Student: The target is a DUF4174 domain-containing protein from Mycobacteriaceae: MIVAAGLRSLRDRCGDDELGDYRWERRPLLVFAPTLSDPRLAETLSRTEASRCDFASRDVMLGQVLATGSSALDGQPVDAEQSKRLRTQFEVDAAAFTVVLIGKDGGEKLRVTGVPDLQHIYAVIDGIPLRGNESRANPRRC

The starting minibinder is: SELLRKFLIMKKYFEKTIEELEQELAKTGSEEVAAKLAEARSDFKKFKAWYAPKFKKEAERLRNN

In silico complex, binder last:
Amino acid sequence: MIVAAGLRSLRDRCGDDELGDYRWERRPLLVFAPTLSDPRLAETLSRTEASRCDFASRDVMLGQVLATGSSALDGQPVDAEQSKRLRTQFEVDAAAFTVVLIGKDGGEKLRVTGVPDLQHIYAVIDGIPLRGNESRANPRRC
Amino acid sequence: SELLRKFLIMKKYFEKTIEELEQELAKTGSEEVAAKLAEARSDFKKFKAWYAPKFKKEAERLRNN
Repeated sequence: MIVAAGLRSLRDRCGDDELGDYRWERRPLLVFAPTLSDPRLAETLSRTEASRCDFASRDVMLGQVLATGSSALDGQPVDAEQSKRLRTQFEVDAAAFTVVLIGKDGGEKLRVTGVPDLQHIYAVIDGIPLRGNESRANPRRC
Repeated sequence: SELLRKFLIMKKYFEKTIEELEQELAKTGSEEVAAKLAEARSDFKKFKAWYAPKFKKEAERLRNN
């Protein structure tokens, strides 16, 4: 699929195919790693599991984007070409470990190059104006 | 339709968020609140722009059934 260049960045246009289903519904947290065996990936996944209620209550969707190996978005497999498009869109090198938080607007909100502090991620989300009304409408999500 | 339902739920959240920020800004004059209001208004515009072509395609599909 070729998308004509316009006033939008190539990153925005490439990402709409893989992340479009989540636009205005979920907040993707993309964990880019070289392989499944990366210890930073393992630690990040362990932390997200330990914090799954806070994760779910903020509509955070976990994406596991591997340069080599089986990638997934919200537990749904993505193929190697989709994984490559995501890495290109977010400018993450195949050898790098990078975690990117994406808002419901599709915009990048936070980027870290190591195991993330999930409390910092939640603080960033909780400062978003729309988030206040989400939490009041659904005060408990667990 | 499911498309319309998702749109209306989020539209309601946006309208409520903007209304509350407008009221808080009127009470406080806070520059932080003004910045949040500007962000919410910008996001609402992007949200409507995301859905507009989807509604056009849905209307065409239903008309052609």

Tutor: Every structure and binding effect here is a computed prediction, not a measurement.

Student: The first trial is M10→V + K16→I + E20→D. Binder M10 rests on target L130 and K16 on target N133, while E20 hydrogen-bonds to that asparagine and forms a salt bridge with target R136. Is the variant expected to bind less well than the parent, our best design so far?

Tutor: Yes, weaker binding is predicted, and no reliable pose emerges. The shorter side chains may fall short of their partners, but their effects can't be separated.

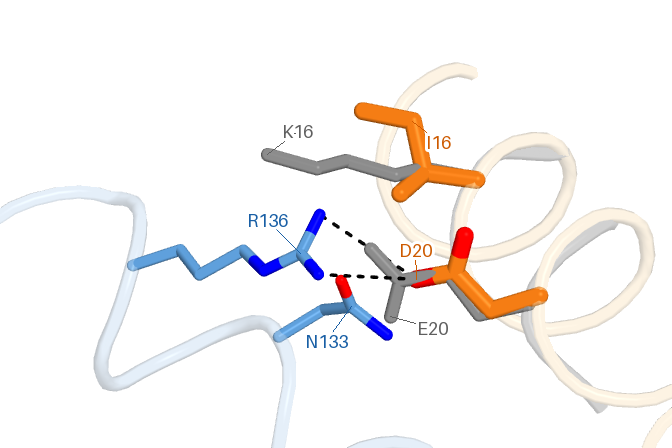
Binder edits E20→D and K16→I near target N133 and R136, with old side chains gray, new ones orange and target residues blue. Throughout, dashed lines are the polar contacts of just the one model drawn; the text follows the consensus of the predictions, so the two can differ.

Student: Binder T17 sits against target P129 and hydrogen-bonds to target N133. True or false: T17→Q strengthens binding.

Tutor: False; predicted binding gets far weaker, with no dependable pose. Glutamine can also hydrogen-bond, but is probably too long for a spot that suits compact threonine.

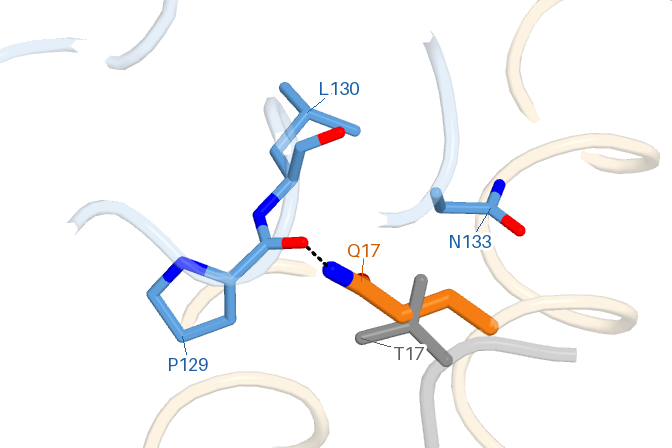
Binder edit T17→Q beside target P129, L130 and N133.

Student: Binder K6 lies against target E25 in a salt bridge. What's the verdict on K6→N?

Tutor: Unfavorable: weaker predicted binding, and an uncertain pose. Short, neutral asparagine cannot replace the charge pair, which likely explains the loss.

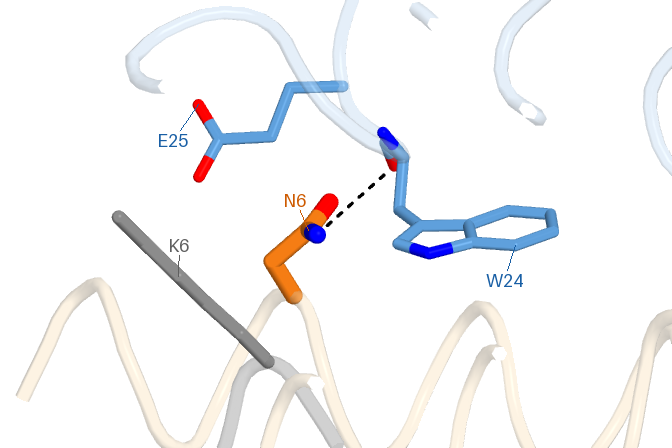
Binder edit K6→N beside target W24 and E25.

Student: Binder W50 covers target G20, R23 and W24. Would W50→D tighten or loosen the grip?

Tutor: Loosen it, by prediction, leaving no clear pose. Aspartate might pair with the arginine, but apparently can't make up for the broad aromatic surface.

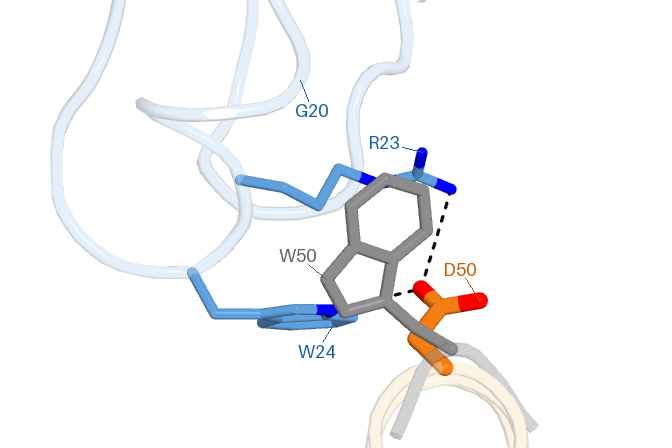
Binder edit W50→D beside target G20, R23 and W24.

Student: Binder K36 rests on target P129, E39 grazes that proline, and binder K46 brushes target W24 and D105. Does K36→F + E39→R + K46→E strengthen or weaken the complex?

Tutor: It is predicted to do neither, so the parent stays. F36 keeps the proline contact, and E46 skims target R23 and W24. R39 forms a salt bridge with target D105 but nears the target's positive K109, so attraction and repulsion may cancel.

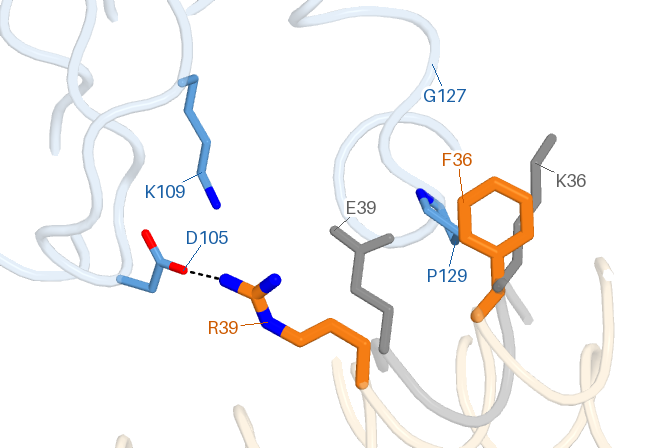
Binder edits K36→F and E39→R among target D105, K109, G127 and P129.

Student: Binder D43 touches target W24 and lies close to target D105. Would one expect the D43→G variant to bind less well than the parent?

Tutor: No; one would expect better binding, and it becomes the parent. G43 hardly reaches target W24, but binder Y51 now settles against that ring. Glycine usually costs helix stability; here, ending the repulsion between two aspartates and making room may outweigh that.

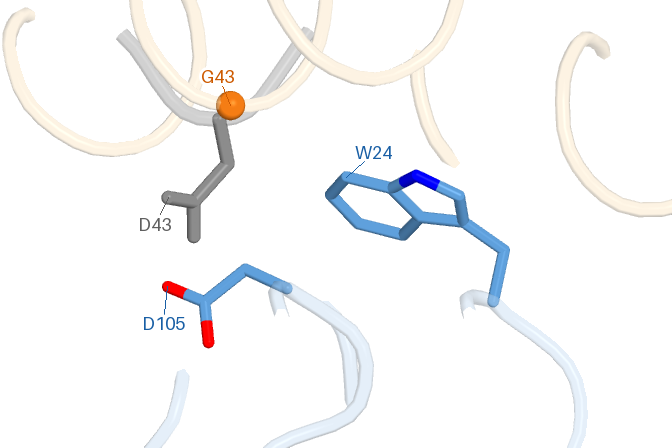
Binder edit D43→G beside target W24 and D105.

Student: Binder E31 has no lasting target contact, G43 grazes target W24, and binder F47 presses against it. True or false: E31→L + G43→E + F47→A strengthens binding.

Tutor: False; computed binding is far weaker, and the binder can't be placed reliably. Returning an acid near target D105 and stripping a ring from target W24 could both hurt, though neither is tested alone.

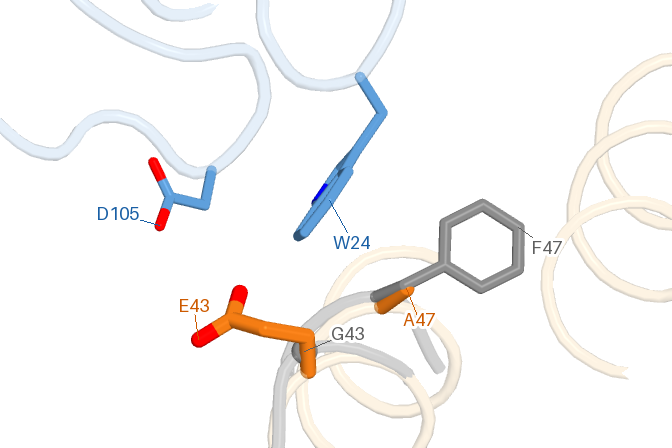
Binder edits F47→A and G43→E, laid onto the parent's pose, near target W24 and D105.

Student: In the parent, Y13 lies along target N133, E134 and A137 and hydrogen-bonds to target N138. What's the verdict on Y13→L?

Tutor: Favorable: much stronger predicted binding, so the edit is kept. L13 still meets target N133 and E134 but gives up the other partners, and binder M10 leaves target L130. Those losses don't explain the gain; perhaps leucine fits more comfortably against this target helix.

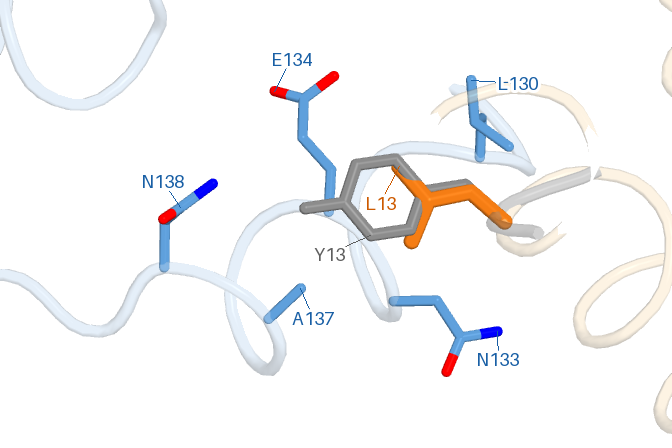
Binder edit Y13→L beside target L130, N133, E134, A137 and N138.

Student: Binder E2, R5 and K54 make no persistent contact with the target. Would E2→Y + R5→Q + K54→E tighten or loosen the grip?

Tutor: Loosen it greatly, in the model. The new residues find no stable partners either, but the binder shifts and its T17 loses target L130. Direct contacts don't reveal why; reduced positive charge is one possibility.

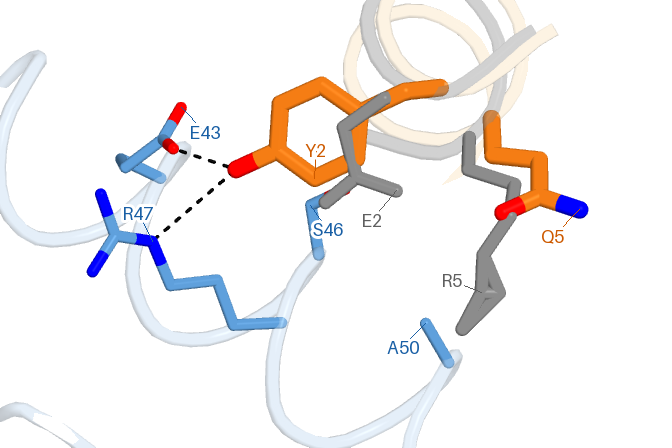
Binder edits E2→Y and R5→Q, with the parent laid onto the variant's pose, and target E43, S46, R47 and A50.

Student: Like E2, binder L8 and P53 lack regular target partners. Does E2→Y + L8→K + P53→K strengthen or weaken the complex?

Tutor: It is predicted to strengthen it, and all three edits carry forward. Y2 hydrogen-bonds to target E25, while neither new lysine engages the target. Binder K6 and M10 now lean on target W24, with K6 also hydrogen-bonding to its backbone. K6 loses its snug fit against target E25 but keeps the salt bridge, and binder W50 leaves target G20. The new bonds, added positive charge and removal of a proline from a helix could each contribute.

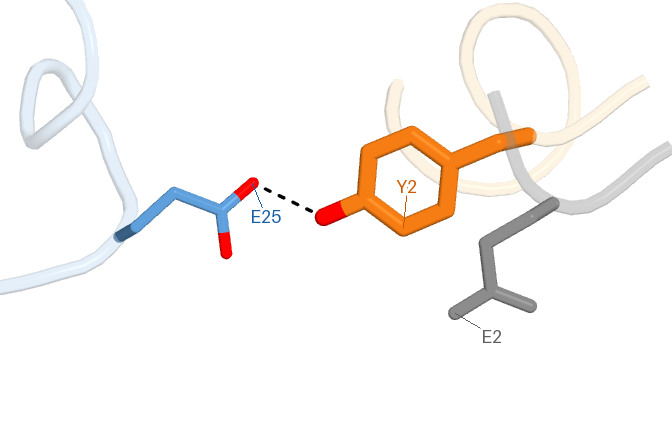
Binder edit E2→Y beside target E25.

Student: Binder K54 still has no consistent target contact. Is a variant with K54→E alone expected to bind less well than the parent?

Tutor: Yes, far weaker binding is predicted, without a trustworthy pose. This edit may therefore explain the earlier loss when it came with two others. Contacts offer no reason, though the charge reversal could disturb the binder's helix or repel acidic target residues at a distance.

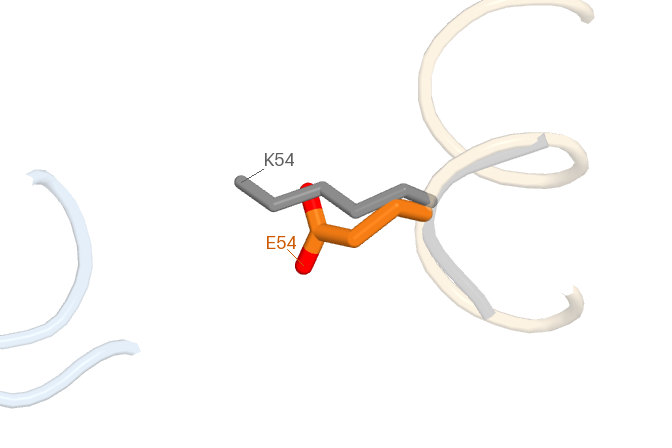
Binder edit K54→E, with no target residue near enough to draw.

Student: Binder E60 also stays clear of the target. True or false: E60→L strengthens binding.

Tutor: False; predicted binding is essentially unchanged, and the parent stays. Leucine apparently has no target surface within reach to bury itself against.

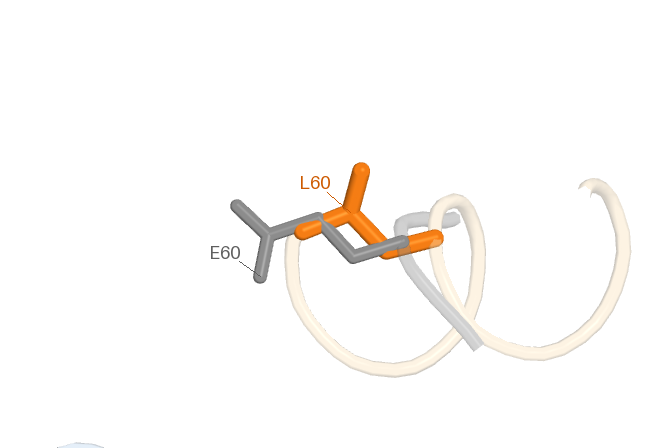
Binder edit E60→L, with no target residue in drawing range.

Student: What's the verdict on E31→K, at another binder position off the interface?

Tutor: Indifferent: no real change is predicted, so it isn't kept. Lysine finds no partner, which suggests that extra positive charge doesn't help just anywhere.

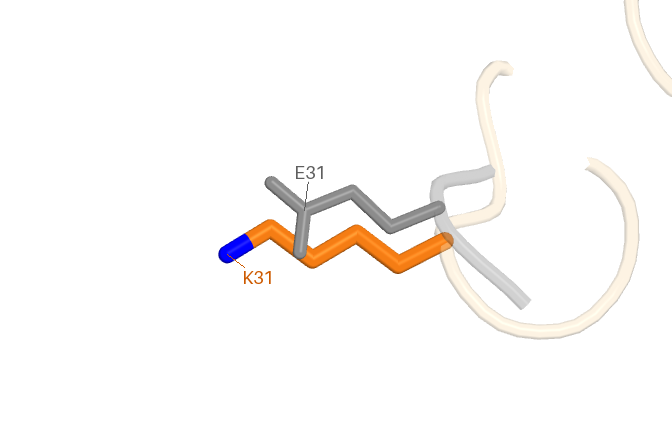
Binder edit E31→K, with no target residue close enough to show.

Student: Binder K16 rests on target N133. Would K16→Q tighten or loosen the grip?

Tutor: Neither, the model suggests, and the parent stands. Glutamine only brushes the asparagine, so close contact here seems dispensable.

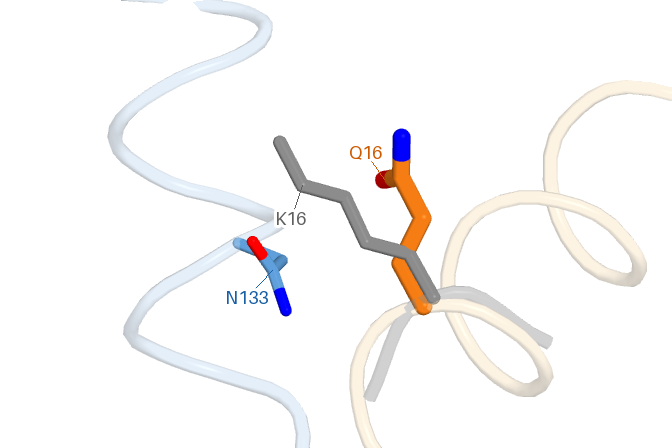
Binder edit K16→Q beside target N133.

Student: Binder K57 forms a salt bridge with target D16. Does K57→F strengthen or weaken the complex?

Tutor: It weakens the modelled complex, probably because the charge pair goes and phenylalanine finds no replacement contact. Elsewhere, binder E20 gains a salt bridge to target R136 and binder K46 meets target W24, but binder T17 loses target L130 and binder K36 loses its hydrogen bond to the backbone of target G127.

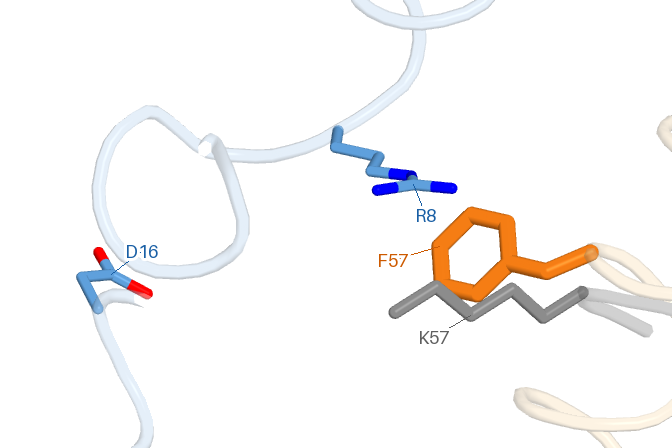
Binder edit K57→F near target R8 and D16.

Student: Binder Y2 hydrogen-bonds to target E25, while binder E39 rests on target P129 and A40 just reaches that proline. Would one expect Y2→K + E39→W + A40→Y to bind less well than the parent?

Tutor: Yes, far weaker binding is predicted, and the pose is unresolved. Two bulky rings may crowd the target's proline loop, and losing Y2's hydrogen bond could add to the cost.

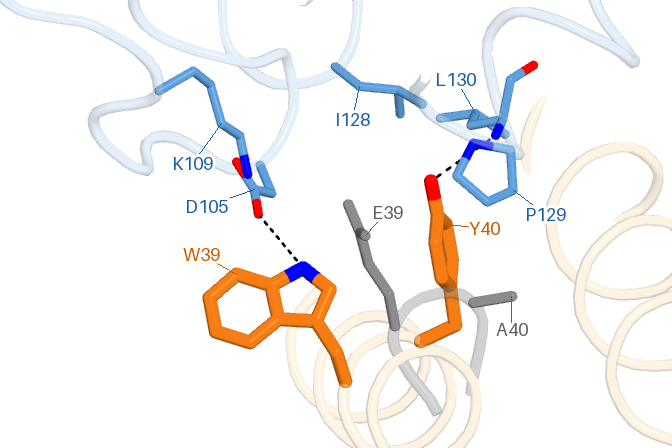
Binder edits E39→W and A40→Y near target D105, K109, I128, P129 and L130.

Student: Binder L13 contacts target N133 and E134, F14 contacts target W24 and L130, and E39 contacts target P129. True or false: L13→V + F14→L + E39→Q strengthens binding.

Tutor: False; predicted binding falls sharply. The pose moves: V13 meets target L130 and N133, L14 keeps the phenylalanine's partners, and Q39 disengages as binder L21 reaches target P129. Binder Y2 loses target E25, and binder K6 loses its hold on target W24. The smaller hydrophobic side chains may reseat the helix, but no single edit can be blamed.

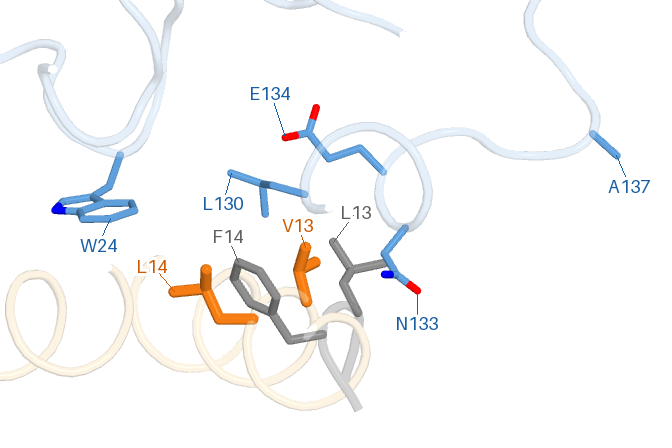
Binder edits L13→V and F14→L near target W24, L130, N133, E134 and A137.

Student: Which design is best overall?

Tutor: The one carrying E2→Y + L8→K + Y13→L + D43→G + P53→K, predicted to bind far better than the start, with a confidently modelled interface: SYLLRKFKIMKKLFEKTIEELEQELAKTGSEEVAAKLAEARSGFKKFKAWYAKKFKKEAERLRNN

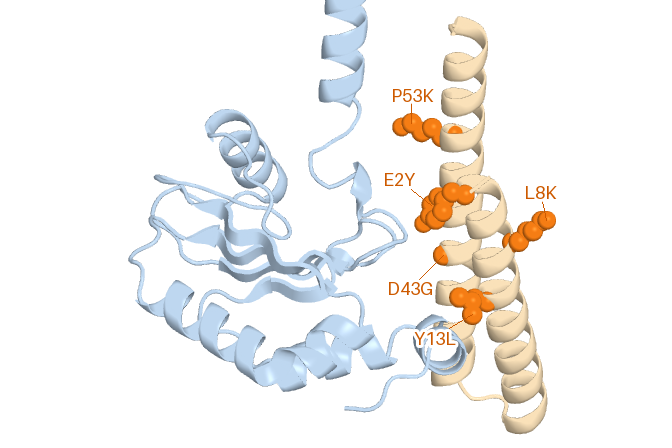
The final complex, with the target pale blue, the binder pale orange and side chains that differ from the start as orange spheres.

Student: What does this target want from a binder?

Tutor: The predictions favor hydrophobic cover for target W24, supplied by binder M10, F14, F47 and W50. Along the target's P129 to E134 stretch, they favor compact, hydrogen-bonding threonine at binder position 17 and leucine over tyrosine at 13. Binder lysines 6 and 57 should stay paired with target E25 and D16, and binder K54 is worth keeping despite having no direct partner. Binder Y2 adds a hydrogen bond, though its benefit is never isolated, while positions 16, 31 and 60 tolerate the single edits tried.

Near target D105, the predictions favor glycine over an acid at binder position 43. They discourage acids at 50 and 54 and, less certainly because the edits come in groups, paired bulky rings at 39 and 40 or smaller side chains at 14 and 47.